Student: A tyrosine on the target, phosphoribosyl-ATP pyrophosphatase from Pseudomonadota, lies against both a glutamate and a phenylalanine of an 82-residue minibinder.

The target sequence is: MNIKKQKKFILTLLYDVIRRRKKLDPKEKEYSYTVKLFSLGKNYICKKVQEEAKEVVDSALKESPKRTIQESADLLYHLLVLWAERGIKPEQIWKELDRRKGTSGIIEKSKRKKI

The starting binder is: SREERRRRTAREAINMAKRDAKEYPEQRKDVLRVIELLERMYAGEASPEEVEEARQLIDKLVESGSVAFMELKFTFKDVERQ

The two are predicted to dock like this:
Amino acid sequence: MNIKKQKKFILTLLYDVIRRRKKLDPKEKEYSYTVKLFSLGKNYICKKVQEEAKEVVDSALKESPKRTIQESADLLYHLLVLWAERGIKPEQIWKELDRRKGTSGIIEKSKRKKI
Amino acid sequence: SREERRRRTAREAINMAKRDAKEYPEQRKDVLRVIELLERMYAGEASPEEVEEARQLIDKLVESGSVAFMELKFTFKDVERQ
């Protein structure tokens, strides 16, 4: 890992690690939780995303903000795994959000100007 | 069964964490203690105080920033949910 590139988005760095683990052959005894997620497949990964989303909700309703931060990080990790399983790069998600932000603002201003 | 699959997955993840302890000598004592506590939790023998000890050690390890320690945290959460 290149430590001097720490100014990258943390989610991109994390995704790179996850992608590297996706390429590992389970038969080569590369033991990790993430490798096991990929070996169990898309349905299992989706189940873990649902579980972590529930933990985020429960922490927000019943626990401290610190727990919500921790559970949100856990959810994001499993979303990154799901994206890697589906061949989706985080940049595609950021581009989608950026497109919606710009479009929504432009459309709203255009409607007000017509008035 | 779903519970049998969860138990097998948790046991495999504990074994993975033992490998990681060898790769992180500065954190080795903390990692080995977490592994011991996870085994007790898996066996149904951990006290609430021991579960909290494991949680605090994992939080400390995750602060060091390694993905391996995040994975150890996920193993803990799976075992806790049993």

What surrounds that tyrosine?

Tutor: It is target Tyr33, part of a mostly helical site with aromatic and charged side chains. The binder faces it mainly through helices 1 and 4. All structures and effects on binding here are computed, not measured, and may be mistaken. Each mutant is built on and compared with the best design so far, the reference.

Student: What does E3A do? Binder Glu3, in helix 1, has no lasting contact with the target.

Tutor: The mutant is far superior by the score and becomes the reference. Ala3 makes no lasting contact either, but binder Glu12 now rests against target Glu30 and Lys36, and binder Asn15 hydrogen-bonds to that Glu30. Alanine favors helices and may help helix 1 settle, though no direct contact explains the gain.

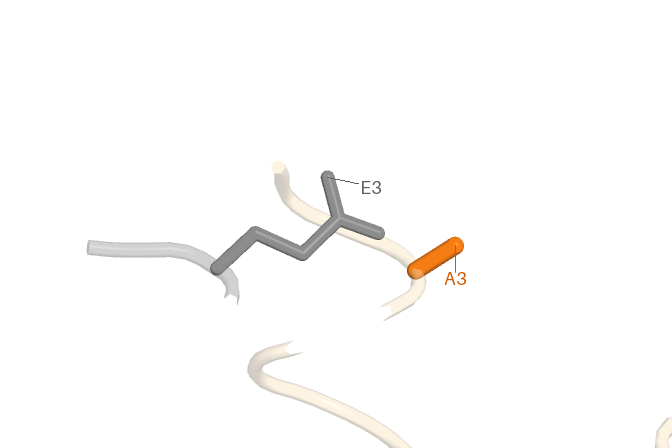
E3A, with the old binder laid onto the new pose, the old side chain gray and the new one orange; target residues, blue in close-ups, are too distant to appear. Each close-up shows one of several predicted models, with close polar atoms joined by dashes; the discussion ignores those that don't recur across predictions.

Student: Binder Lys18, also in helix 1, likewise has no regular target partner. What about K18E?

Tutor: The predicted effect is neutral, so the reference stays. Glu18 finds no partner. Binder Arg19 gains a salt bridge to target Glu28 while binder Glu12 and Asn15 let go of target Glu30, changes that may offset each other.

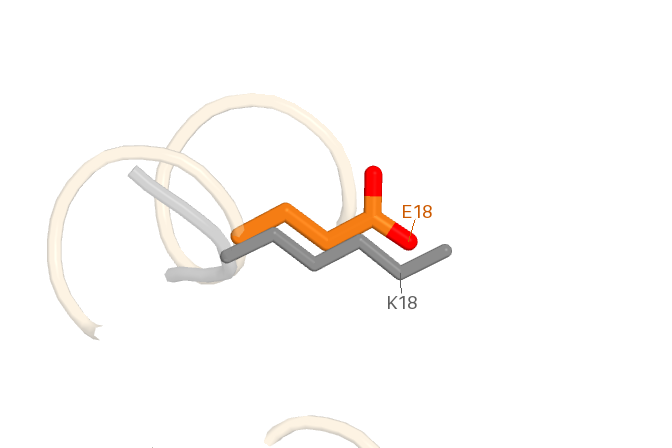
K18E, with no target residue near enough to draw.

Student: R19M replaces binder Arg19, which lies against target Tyr31 and hydrogen-bonds to its backbone. How does it fare?

Tutor: It is far inferior by the score. Met19 keeps no stable contact, and binder Glu12 loses target Glu30 and Lys36. Methionine cannot donate arginine's hydrogen bond, which may help position helix 1.

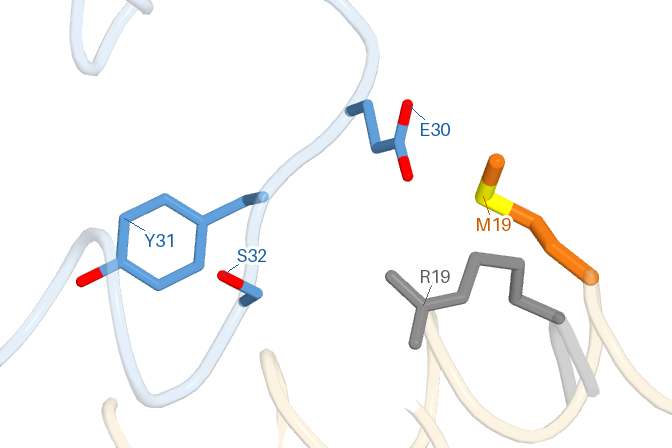
R19M beside target Glu30, Tyr31 and Ser32.

Student: Suppose R19M comes with E71S. Binder Glu71, in helix 4, forms a salt bridge with target Arg21, touches Tyr33 and hydrogen-bonds to Ser32 and Thr34.

Tutor: The predicted effect is strongly negative. No reliable bound arrangement emerges, so new contacts are unknown. Serine is uncharged and probably too short for that network, but R19M is already costly alone, leaving serine's share unclear.

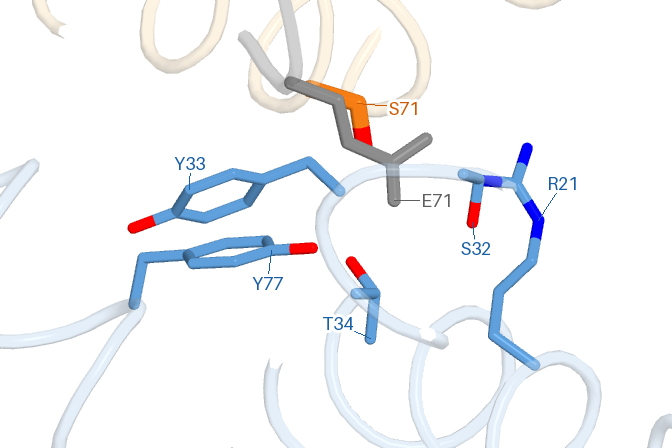
E71S with target Arg21, Ser32, Tyr33 and Thr34.

Student: What about F74W with K77N in helix 4? Binder Phe74 nestles among target Tyr33, Asp74, Tyr77 and His78, while binder Lys77 pairs with target Glu52, Glu55, Glu71 and Asp74.

Tutor: By the score, this pair is far inferior, and the binder's placement is uncertain. Tryptophan may crowd the pocket, and asparagine offers the acidic patch no positive charge. Either could be responsible.

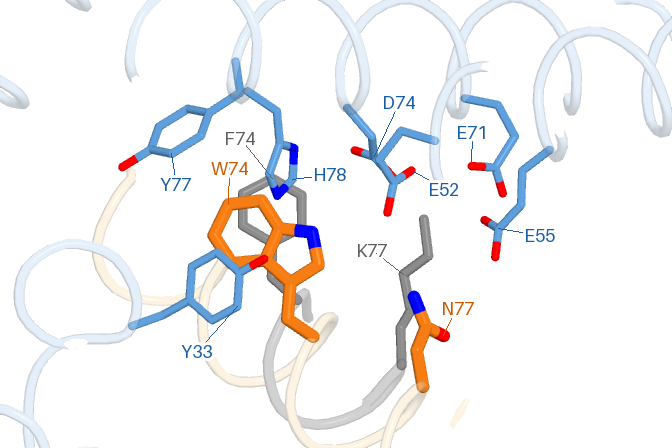
F74W and K77N laid onto the earlier design's pose, with target Tyr33, Glu52, Glu55, Glu71, Asp74, Tyr77 and His78.

Student: E71K reverses the charge of binder Glu71, the partner of target Arg21, Ser32 and Thr34. What follows?

Tutor: A large negative predicted effect, with no dependable model of the complex. Lysine would probably repel target Arg21, and its charged tip cannot accept hydrogen bonds as a carboxylate does. Here position 71 alone accounts for the loss.

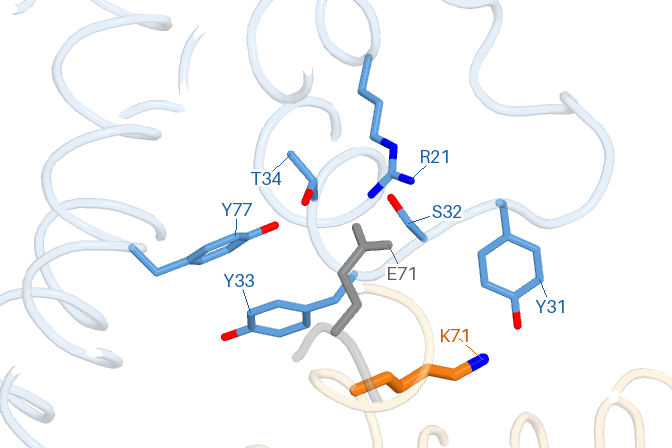
E71K near target Arg21, Ser32, Tyr33 and Thr34.

Student: And F74I, where the binder's ring meets target Tyr33, Asp74, Tyr77 and His78?

Tutor: That mutant is far inferior by the score and cannot be placed with confidence. Isoleucine is hydrophobic too, but it branches next to the backbone and reaches less far, so the pocket seems sensitive to shape.

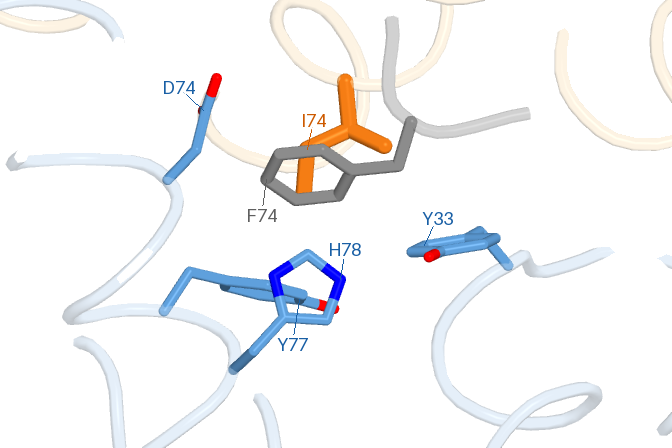
F74I among target Tyr33, Asp74, Tyr77 and His78.

Student: Binder Asp78, in helix 4, forms a salt bridge with target Lys48 but sits near the like charge of target Glu51. How does D78I turn out?

Tutor: Its predicted effect is strongly negative, and the bound geometry is unresolved. Perhaps the salt bridge outweighs the repulsion, or a greasy side chain is poorly suited to such charged surroundings.

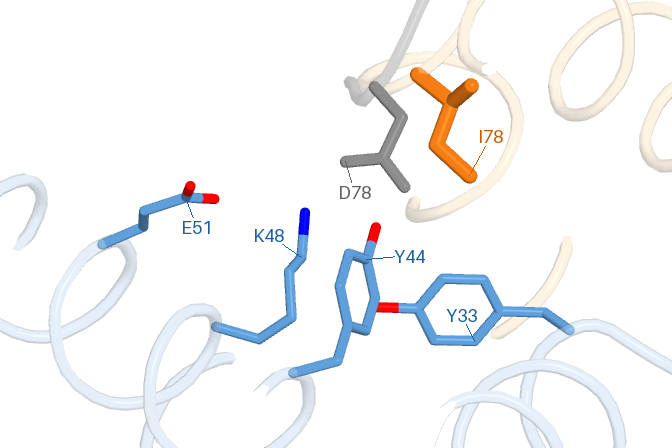
D78I with target Tyr33, Tyr44, Lys48 and Glu51.

Student: Y42R and A68D change binder Tyr42 in helix 2 and Ala68 in helix 4. Neither consistently touches the target. What happens?

Tutor: The mutant is superior by the score, and both substitutions join E3A in the reference. Arg42 stays clear of the target, while Asp68 forms a salt bridge with target Arg21, which binder Val67 now touches too. Binder Arg19 pairs with target Glu28, although helix 1 loses contacts with target Glu30. The added acid beside Arg21 is a plausible cause, but Y42R may contribute.

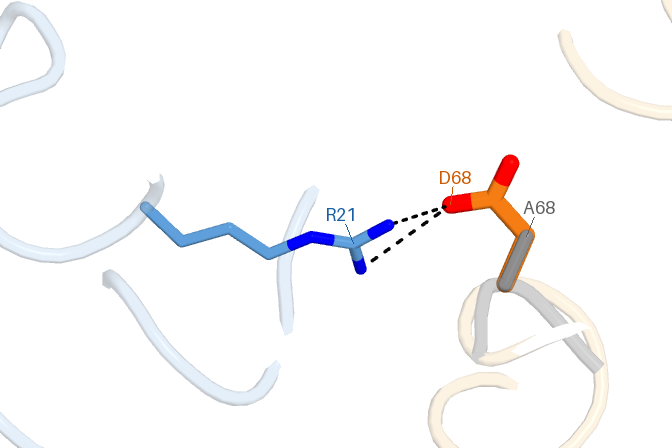
A68D beside target Arg21.

Student: What of E71Q with K73R? Binder Glu71 holds target Arg21, Ser32 and Thr34, and binder Lys73, on the same helix, pairs with target Asp74.

Tutor: Together they have a large negative predicted effect. Gln71 hydrogen-bonds to those same partners but loses the salt bridge. Arg73 pairs with target Glu71 and Asp74, yet both it and binder Arg55 sit near the positive target Arg67. Lost attraction, added repulsion or both could explain it.

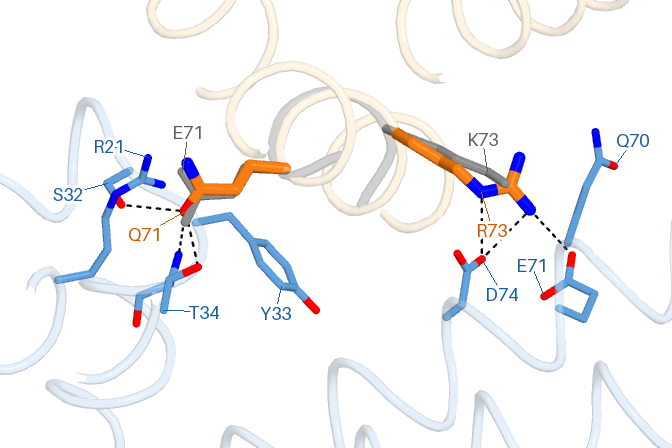
E71Q and K73R with target Arg21, Ser32, Thr34, Glu71 and Asp74.

Student: N15F alters binder Asn15, which leans on target Tyr31 from helix 1, and comes with E71R at the binder glutamate facing target Arg21. What is the result?

Tutor: It is far inferior by the score, with no trustworthy arrangement to inspect. Arginine facing arginine suggests the repulsion suspected for E71K, though the phenylalanine's role cannot be separated.

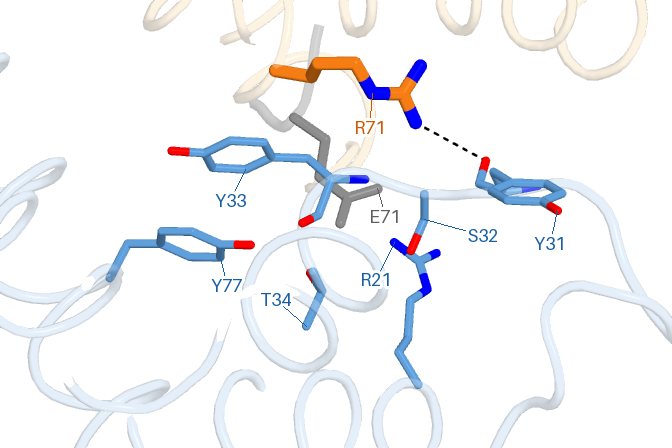
E71R near target Arg21, Tyr31, Ser32 and Thr34.

Student: How about E12Q with M70G? Binder Glu12 in helix 1 has a salt bridge to target Lys36, and binder Met70 in helix 4 rests on target Tyr77.

Tutor: The predicted effect is negative. Gln12 hydrogen-bonds to target Lys36 and the Lys29 backbone and touches Glu30. Gly70 loses target Tyr77, as does binder Val67, and binder Met16 leaves target Ser32 and Tyr33. Glycine may loosen the helix as well as remove packing, but the lost salt bridge could also matter.

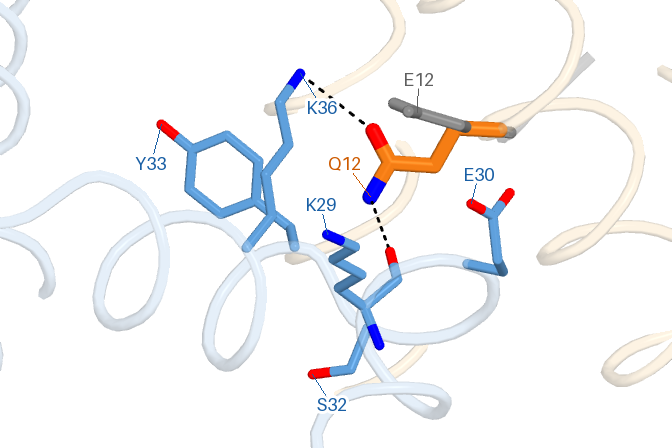
E12Q with target Lys29, Glu30 and Lys36.

Student: E71W puts a large ring where binder Glu71 meets target Arg21, Ser32, Tyr33 and Thr34. How does that compare?

Tutor: By the score it is far inferior. Trp71 lies against target Val17, Arg21, Tyr33 and Tyr77 and hydrogen-bonds to Thr34 and Tyr77. However, the salt bridge disappears, and binder Met16 and Val67 lose some packing. Extra surface apparently cannot replace a well-placed negative charge.

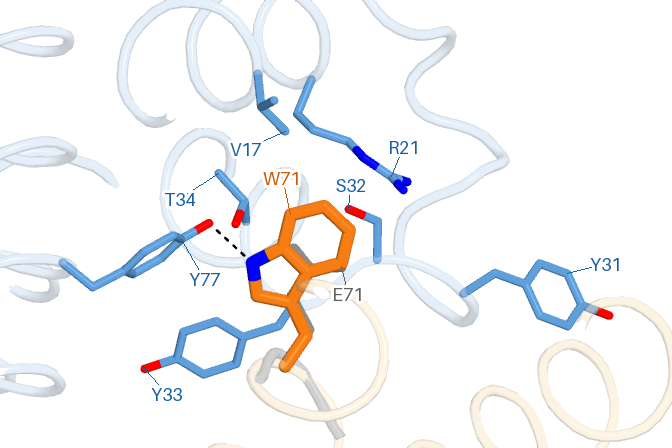
E71W among target Val17, Arg21, Tyr33, Thr34 and Tyr77.

Student: Binder Glu63, in helix 3, forms a salt bridge with target Lys66. What does E63Y do?

Tutor: The mutant is about level by the score, and the reference is unchanged. Tyr63 has no persistent target contact, which suggests that this salt bridge contributes little.

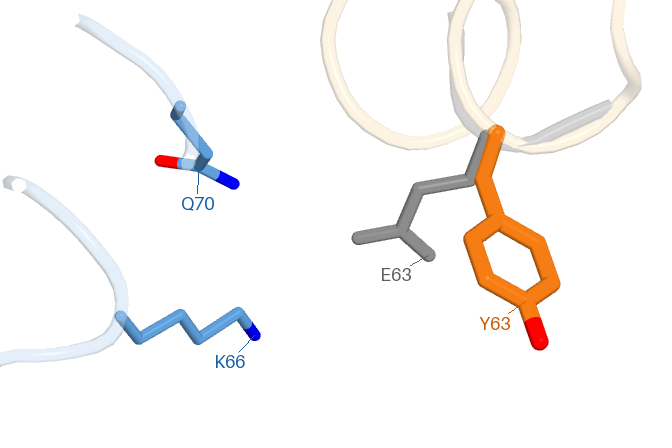
E63Y near target Lys66 and Gln70.

Student: And M16W? Binder Met16, in helix 1, lies along target Tyr31, Ser32 and Tyr33.

Tutor: The predicted effect is strongly negative. Trp16 keeps those neighbors and adds a hydrogen bond to the Tyr31 backbone. But binder Asn15 loses target Tyr31, binder Arg19 loses target Glu28, and binder Glu71 fits less closely against target Arg21. The bulky ring probably disturbs the surrounding fit.

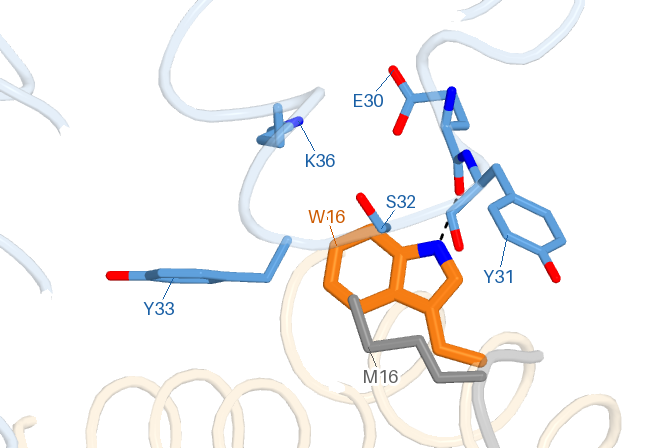
M16W beside target Tyr31, Ser32 and Tyr33.

Student: V67L and M70V both sit in helix 4. Binder Val67 touches target Val17, Arg21 and Tyr77, and binder Met70 shares that tyrosine. How do they fare?

Tutor: The pair is far inferior by the score. Leu67 keeps its neighbors and reaches target Leu14, but Val70 loses the tyrosine, and binder Met16 loses target Ser32 and Tyr33. Valine may be too short at position 70, although neither substitution appears alone.

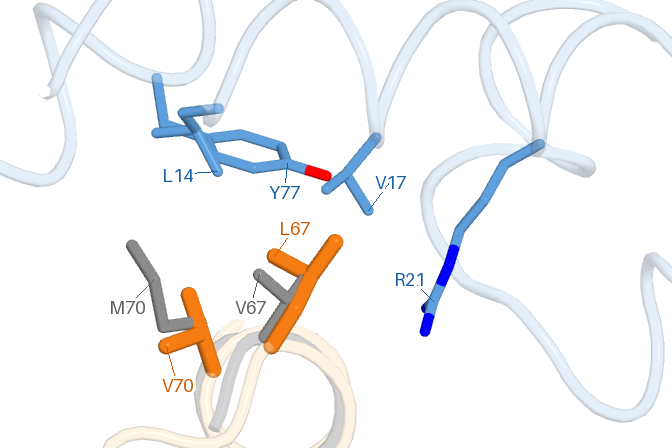
V67L and M70V with target Leu14, Val17, Arg21 and Tyr77.

Student: What if V67I, at that same valine beside target Val17, Arg21 and Tyr77, accompanies T75R? Binder Thr75, in helix 4, only grazes target Tyr33.

Tutor: Here the predicted effect is negative. Ile67 touches target Leu14 and Val17 but gives up Arg21 and Tyr77. Arg75 rests on target Tyr33 and hydrogen-bonds to the backbone of Lys29 and Ser32, yet approaches the positive Lys36. Altered packing or repulsion may outweigh the new bonds.

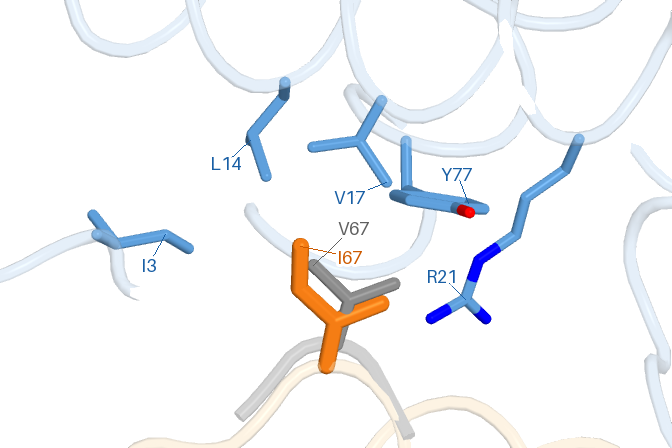
V67I with target Leu14, Val17, Arg21 and Tyr77.

Student: Consider F74L with T75A. Binder Phe74 sits among target Tyr33, Asp74, Tyr77 and His78, and binder Thr75 brushes that Tyr33.

Tutor: This mutant is inferior by the score. Leu74 retains the same neighbors and Ala75 still skims Tyr33, while binder Val67 loses target Tyr77. Leucine may fill the pocket less fully than a flat aromatic ring, though T75A could share the cost.

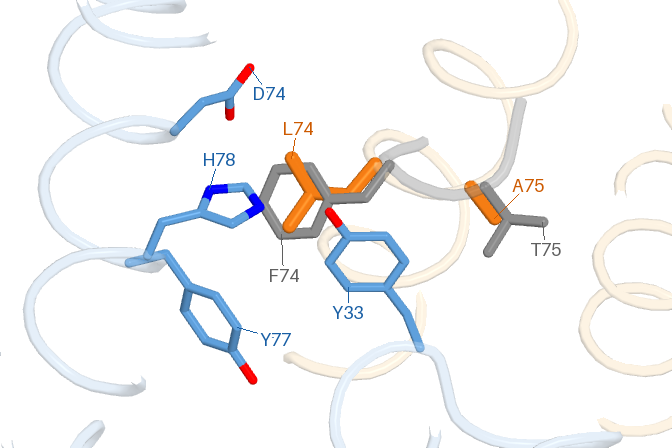
F74L and T75A with target Tyr33, Asp74, Tyr77 and His78.

Student: Which design is best overall?

Tutor: The one carrying E3A, Y42R and A68D. It is far superior to the start by the score, and its interface is predicted with confidence.

Its sequence is: SRAERRRRTAREAINMAKRDAKEYPEQRKDVLRVIELLERMRAGEASPEEVEEARQLIDKLVESGSVDFMELKFTFKDVERQ

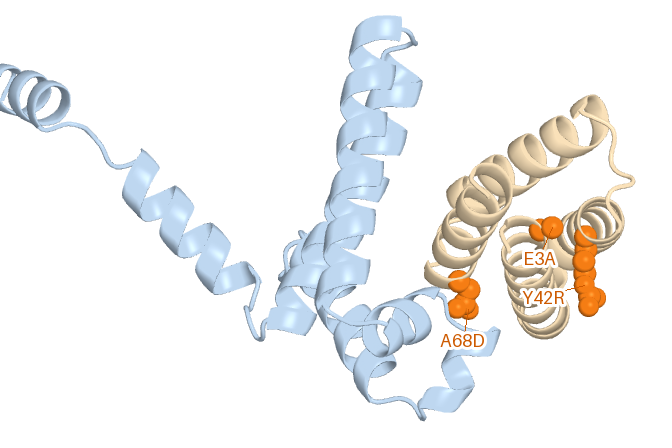
The final complex, with the target pale blue, the binder pale orange and the side chains changed by E3A, Y42R and A68D as orange spheres.

Student: So what does this target want from a binder?

Tutor: The predictions favor an interface carried by helix 4. Single substitutions support binder Glu71 as an acid facing target Arg21, Ser32 and Thr34, binder Phe74 as a flat ring in the aromatic pocket, and binder Asp78 opposite target Lys48. In helix 1, they favor a slender, flexible Met16 and a charged, hydrogen-bonding Arg19 beside target Tyr31, plus Ala3 away from the interface.

Paired substitutions give less certain support to binder Asp68 beside target Arg21, a positive binder Lys77 at the acidic patch, and the binder's compact Val67 and long Met70 against target Tyr77.

The predictions disfavor removing or reversing the charge at binder position 71, putting isoleucine at 74 or 78, and placing a bulky ring at 16. New contacts appear to help little when they displace those already there.